# Designing an antibody against a bacterial universal stress protein

The target was a bacterial universal stress protein.

Target sequence: MFKHILYPTDGSQASDQVLTHVVDLAQKFGAEVTVLHAYEFLEVIPVYETTYAYLDELETYLEGQSKEIASRIHERLSEAGVTTHTAVIKGDPGYSIVNAVDEHHCDLVVMGSRGLGPIQRFLLGSVSNYVVNHAKCPVMIVPTHATEES

Starting antibody Fv, numbered sequentially along each chain: VH: QVQLVQSGAEVKKPGASVKVSCKASGYIFPFSYTNWVRQAPGQGLEWMGWIFPKGGDTNYAQKVQGRVTMTADTSTSTAYMDLRSLRSDDTAVYYCARQPEVRLRGEDDGMGVWGQGTTVTVSS VL: DIVMTQTPLSLSVTPGQPASISCKSSQSLLHSNGKTYLYWYLQKPGQPPQLLIYEVSNRFSGVPDRFSGSGSGTDFTLKISRVEAEDVGIYYCMQLLKLPFTFGQGTKVEIK

Computed backbone of the complex, before any changes:
Amino acid sequence: MFKHILYPTDGSQASDQVLTHVVDLAQKFGAEVTVLHAYEFLEVIPVYETTYAYLDELETYLEGQSKEIASRIHERLSEAGVTTHTAVIKGDPGYSIVNAVDEHHCDLVVMGSRGLGPIQRFLLGSVSNYVVNHAKCPVMIVPTHATEES
Amino acid sequence: QVQLVQSGAEVKKPGASVKVSCKASGYIFPFSYTNWVRQAPGQGLEWMGWIFPKGGDTNYAQKVQGRVTMTADTSTSTAYMDLRSLRSDDTAVYYCARQPEVRLRGEDDGMGVWGQGTTVTVSS
Amino acid sequence: DIVMTQTPLSLSVTPGQPASISCKSSQSLLHSNGKTYLYWYLQKPGQPPQLLIYEVSNRFSGVPDRFSGSGSGTDFTLKISRVEAEDVGIYYCMQLLKLPFTFGQGTKVEIK
């Protein structure tokens, strides 16, 4: 059935709930997993000249942070006996996930929802909604229980 | 979840110094400006200066130039404002405020997150 | 320095009625990147300032849509379509184009 699962993650605590399902599915189907983390910055505020001196350093920092998140998840999956790969991508998360399905030949995407409030807890976040509508393989949405954040 | 927590109120005599801390969390501290803004009792807002913690670049308002030093410790995500040679007209609430350097997805620009304020009273 | 001038300095509004605050800058706030660096803040009693509007007309996260900003160049306006009790406080415009950053004098909004 499923042989290669794509697991997009932002490294948050809500992702741990999703990871439990990824591990279970991968073990039951004998599937391998690609852990994907996308990072981007939308625009530079170009008012101040000192800004440009640090753009390369900021990108290196974001890439390093993303690699560490992916590596941590890779270790947890490997400890569970799951053959695991990582992908760290600079770009829009929704687009990156859809492209990664094709690039890595994934046959299932497992990701969390971004529900809000009691009645809105069943609404998809913008990334998961984009993926559900554009991915060329089945998409499993694991409900996540967001704690209130101020 | 972006938060700035400042040190407590201070009472000082003229000629003394004060150092206010501003502990940041929930954002990439080294790559965001930390602004300092003060407000004398019953008065408007006055920008004092800023620091870019990566590299330590500062700019100070002319009125406090020579009396102020702004520093940052990136290992603790804490900015500091040290104001020396205090005068009675330095009595104010001092705020730190985050200003993003690069707009990440979902971030607004400007000074969107402020500390709770630190009251500094200078009296003889 | 860019001088920011607000009018009126005080405003008494019947609940549910509109309010309008003007801010004028001594020079254009338009940057060569096409953006205009004008911001609106509300300071409620006993609280730090809170961002309402960034870059002239964009509402900050969580700000009700009864707040709107407009203007260009040197002339800017904040409008509250229906003033509520929670809107009481002092409103400031601010520019982030040129150091030193400067604020307007503030407009105190009260419910009568």

All structures and outcomes here were computed by structure prediction, and none was measured experimentally.

## 1. Heavy-chain F31I and R105V

Heavy-chain F31, in CDR-H1, lay against target helix residues Y54, E57, L58 and Y61, while R105, in CDR-H3, formed a salt bridge with target D92. With F31I and R105V, predicted affinity decreased. The variant could not be placed reliably on the target. Losing the broad ring, the charge pair or both may have been responsible.

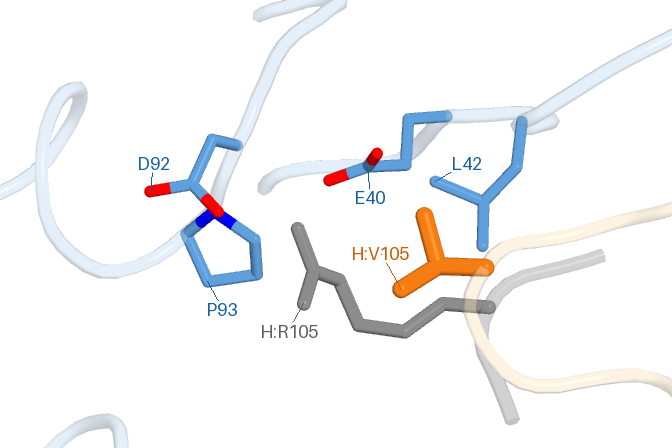
Heavy-chain R105V near target E40, L42, D92 and P93, overlaid on the earlier pose, with the old side chain gray, the new one orange and target residues blue. Each close-up shows one of several predicted models, with close polar atoms joined by dashes; some don't hold up in repeat predictions, and the text doesn't count them.

## 2. Heavy-chain F31V and G55H

F31V shortened the same helix-facing side chain, and G55H replaced a CDR-H2 glycine that grazed target Y54. Predicted affinity fell below that of the starting design, again without a dependable binding orientation. Valine may have covered too little of the helix, or histidine may have crowded it.

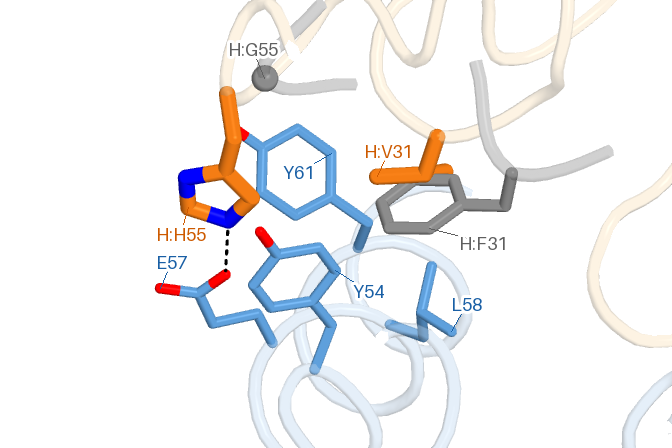
Heavy-chain F31V and G55H with target Y54, E57, L58 and Y61.

## 3. Heavy-chain F31N and W50F

F31N put a polar amide against the helix, while W50F shrank a CDR-H2 ring resting on target Y48. This pair also decreased predicted affinity and left the pose uncertain. Removal of F31 was common to the variants so far, suggesting that its ring mattered, although it was never changed alone.

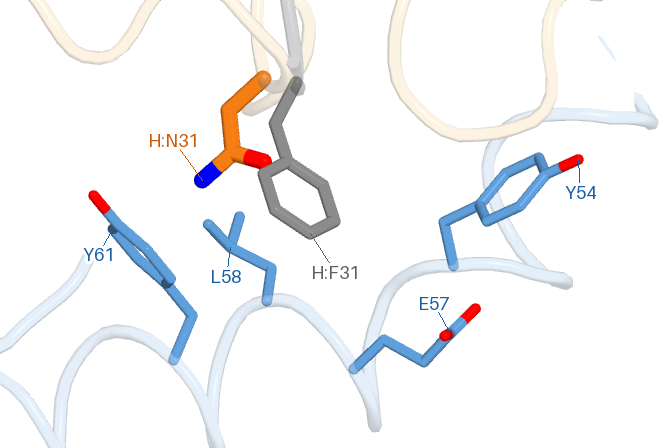
Heavy-chain F31N overlaid on the earlier pose, with target Y54, E57, L58 and Y61.

## 4. Heavy-chain E101L and L104F

In CDR-H3, E101 touched and hydrogen-bonded to target T51, and L104 leaned on target F41. Substituting leucine and phenylalanine, respectively, increased predicted affinity, and both were carried forward. L101 contacted target T51 and L55, while F104 spread across target E40, F41 and L62. This largely nonpolar surface probably favored added hydrophobic contact over a partly buried carboxylate.

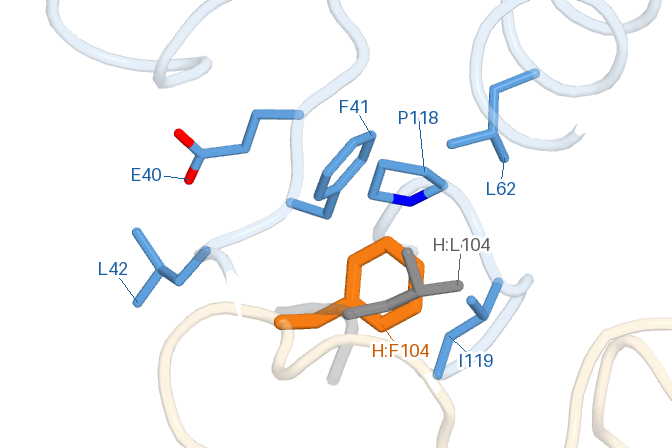
Heavy-chain L104F with target E40, F41, L42, L62, P118 and I119.

## 5. Heavy-chain E107D and G110R

Further along CDR-H3, E107 only brushed target I119, and G110 had no lasting contact. Predicted affinity increased with E107D and G110R, making this the best design so far. D107 made no consistent contact, but R110 formed a salt bridge with target E43 and lay against I45. Arginine offers both a positive tip and a nonpolar stem, which plausibly outweighed contacts lost elsewhere, including the heavy-chain K54 bridge to target E57.

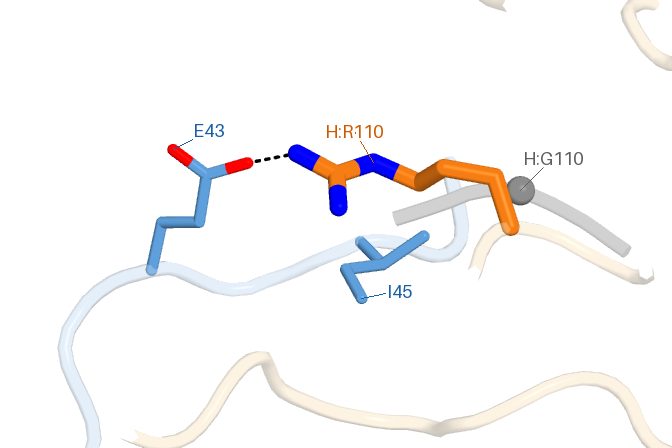
Heavy-chain G110R with target E43 and I45.

## 6. Heavy-chain F52I and Q99L

F52I changed a CDR-H2 residue resting on target Y54, and Q99L removed a CDR-H3 hydrogen bond to target Y48. The result was an increase in predicted affinity, so both were kept. I52 still met target Y54, and L99 settled against target P46. Heavy-chain Y33 gained a hydrogen bond to the target T51 backbone, while L101 lost touch with target Y54 and L55. Leucine likely suited the nonpolar proline ring, though neither substitution was isolated.

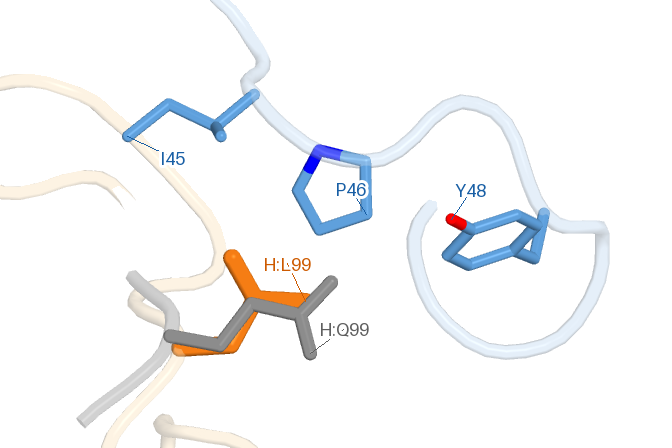
Heavy-chain Q99L with target I45, P46 and Y48.

## 7. Heavy-chain P100K and V102F

P100 sat against target I45, and V102 nestled among target F41, V44 and L58. P100K with V102F decreased predicted affinity sharply. The antibody shifted: K100 found no stable partner, and F102 contacted target T51, Y54, L55 and L58. Heavy-chain Y33 and L99 both left target P46. The ring was probably too large for the valine's niche, and removing proline may have loosened CDR-H3.

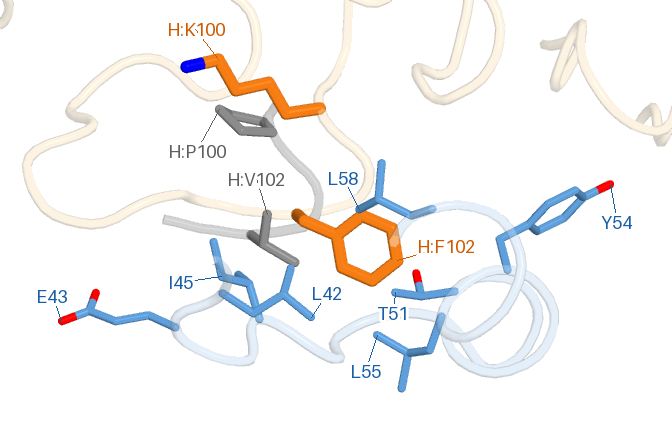
Heavy-chain V102F and P100K with target L42, E43, I45, T51, Y54, L55 and L58.

## 8. Heavy-chain F104L and light-chain K35R

F104L restored leucine where phenylalanine touched target F41 and L62. Light-chain K35R replaced a CDR-L1 lysine paired with target E43. Predicted affinity was essentially unchanged, and neither substitution was retained. L104 kept only the F41 contact, while R35 hydrogen-bonded to the target V44 backbone instead of bridging to E43. Unless these effects canceled, the ring at 104 added little, hinting that E101L mattered more in variant 4.

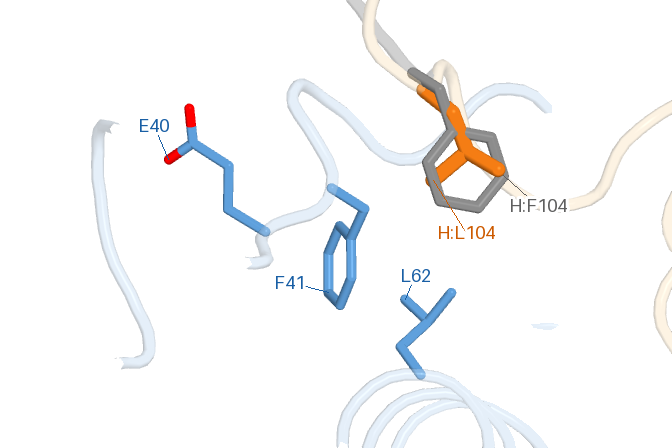
Heavy-chain F104L with target E40, F41 and L62.

## 9. Heavy-chain P100N and R110M

P100 and R110 both touched target I45, and the arginine also paired with target E43. Changing them to asparagine and methionine, respectively, decreased predicted affinity relative to the best design so far. N100 scarcely reached I45, whereas M110 kept that contact but could form no salt bridge. Heavy-chain Y33 also lost target P46. The missing charge, the missing proline or both could explain the decline.

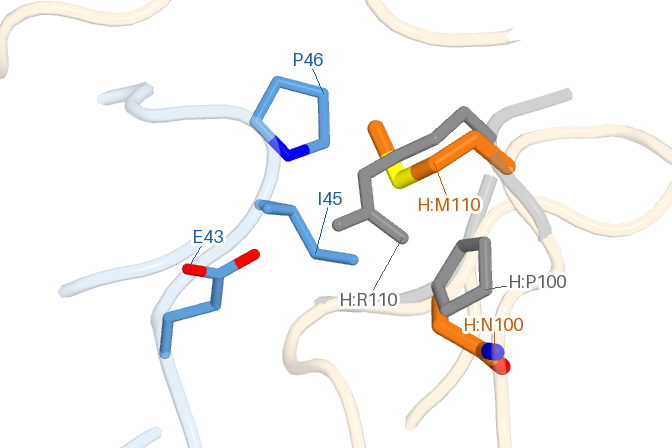
Heavy-chain R110M and P100N with target E43, I45 and P46.

## 10. Heavy-chain D57L and R103N

D57, in CDR-H2, touched and hydrogen-bonded to target Y54. R103 made backbone hydrogen bonds with target L42 and E43, contacted both and I45, and formed a salt bridge with E43. Under D57L and R103N, predicted affinity decreased. L57 lay on target T50 instead, and N103 preserved the backbone bonds but lost the bridge and the L42 packing. Backbone pairing apparently could not make up for the lost side-chain interactions.

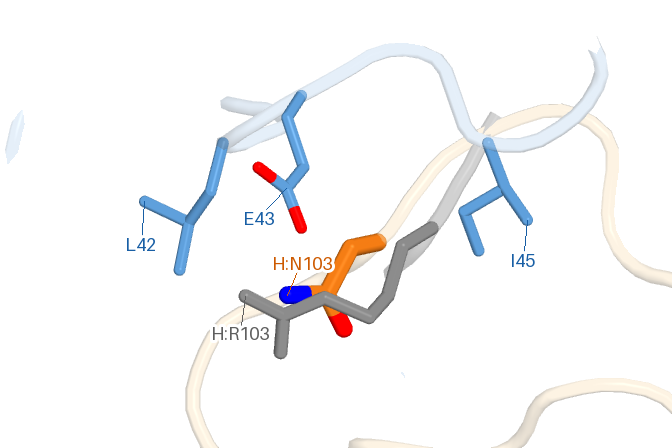
Heavy-chain R103N with target L42, E43 and I45.

## 11. Heavy-chain F31M and V102I

F31M replaced the ring spanning target Y54, E57, L58 and Y61, while V102I enlarged the residue facing target F41, V44 and L58. A large decrease in predicted affinity followed. I102 kept the valine's partners, but M31 reached only E57 and L58. Heavy-chain Y33 lost its hold on target Y48, T50 and T51. This again suggested a need for the ring at 31, although the bulkier isoleucine might have disturbed its neighbors.

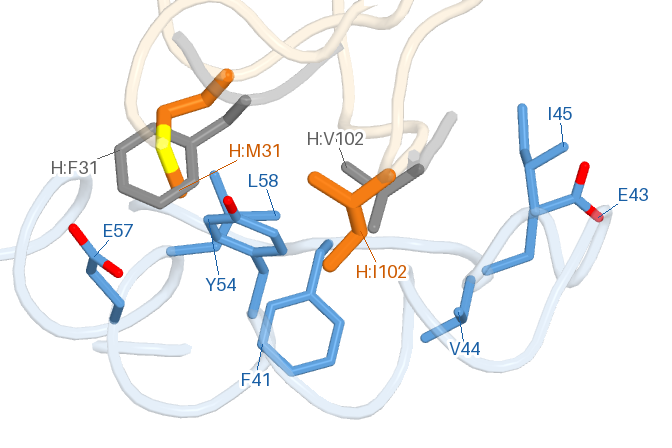
Heavy-chain V102I and F31M with target F41, E43, V44, I45, Y54, E57 and L58.

## 12. Heavy-chain L99A and D109H

L99A trimmed the side chain covering target P46, and D109H replaced a residue at the fringe of target I45. The variant showed decreased predicted affinity. A99 merely skimmed target Y48, and H109 made no persistent contact. Light-chain H31 now touched target P46, but heavy-chain Y33 lost it, and heavy-chain K54 parted from target E57. Alanine was probably too short to fill the space beside P46.

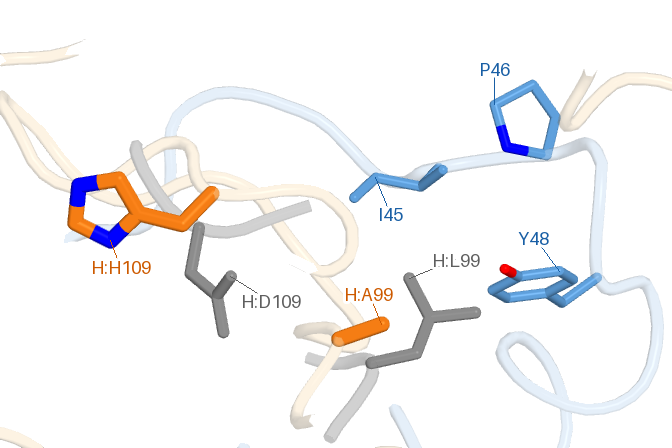
Heavy-chain L99A and D109H with target I45, P46 and Y48.

## 13. Heavy-chain L101K and R110W

L101 rested on target T51 and shared a backbone hydrogen bond with target I45, while R110 engaged target E43 and I45. With L101K and R110W, predicted affinity decreased steeply. No trustworthy pose emerged, so the explanation remained tentative. Lysine returned a charge to a site that seemed to prefer leucine, and bulky tryptophan could not form the salt bridge.

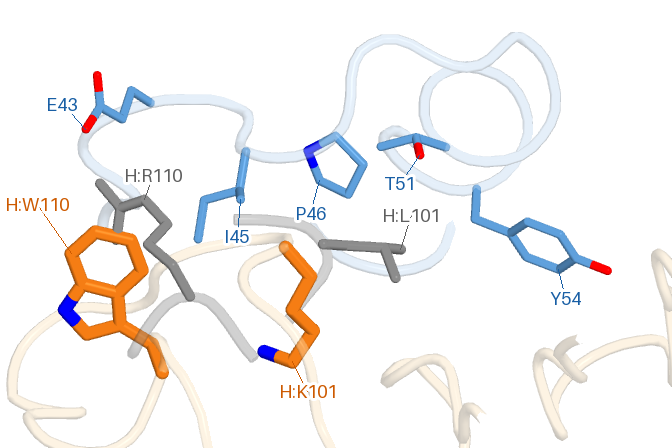
Heavy-chain L101K and R110W overlaid on the earlier pose, with target E43, I45, P46, T51 and Y54.

## 14. Heavy-chain I52F and R110D

I52F restored the original ring beside target Y54, and R110D reversed the charge of the residue contacting target E43 and I45. Predicted affinity decreased greatly. The antibody moved, with F52 touching target T50 and Y54 and D110 making no lasting contact. Because F52 had been tolerated earlier, the likelier cause was a carboxylate replacing the positive partner of E43.

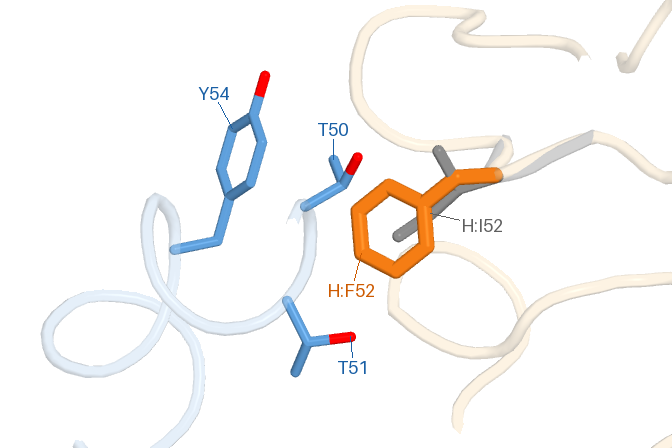
Heavy-chain I52F with target T50, T51 and Y54, the old binder overlaid on the new pose.

## The final design and the target's preferences

Variant 6 was the best overall, carrying heavy-chain F52I, Q99L, E101L, L104F, E107D and G110R. Its predicted affinity was far higher than the starting design's, and its interface was modelled with moderate confidence.

Final sequence: VH: QVQLVQSGAEVKKPGASVKVSCKASGYIFPFSYTNWVRQAPGQGLEWMGWIIPKGGDTNYAQKVQGRVTMTADTSTSTAYMDLRSLRSDDTAVYYCARLPLVRFRGDDDRMGVWGQGTTVTVSS VL: DIVMTQTPLSLSVTPGQPASISCKSSQSLLHSNGKTYLYWYLQKPGQPPQLLIYEVSNRFSGVPDRFSGSGSGTDFTLKISRVEAEDVGIYYCMQLLKLPFTFGQGTKVEIK

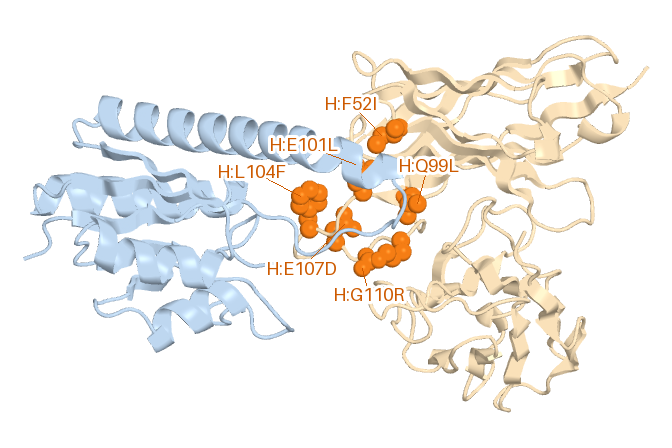
The final complex, with the target pale blue, the antibody pale orange and substituted side chains as orange spheres.

Along the target helix, the predictions favored an aromatic ring at heavy-chain 31, spanning target Y54 to Y61, and a hydrogen-bonding aspartate at heavy-chain 57. Beside the target loop from F41 to Y48 and nearby T51, they favored fitted nonpolar heavy-chain residues: leucine at 99 and 101, proline at 100 and compact valine at 102. Position 104 appeared to accept leucine or phenylalanine. Heavy-chain Y33 and W50 and light-chain F101 provided aromatic contact with target Y48.

The target's acidic residues were best matched by positive heavy-chain partners: R103 and R110 for E43, and R105 for E40 and D92. Since substitutions always came in pairs, these assignments remain inferences. The predictions argued against removing the ring at heavy-chain 31, shrinking 99, replacing the proline at 100, charging 101, enlarging 102, or placing neutral or acidic residues at those arginine positions.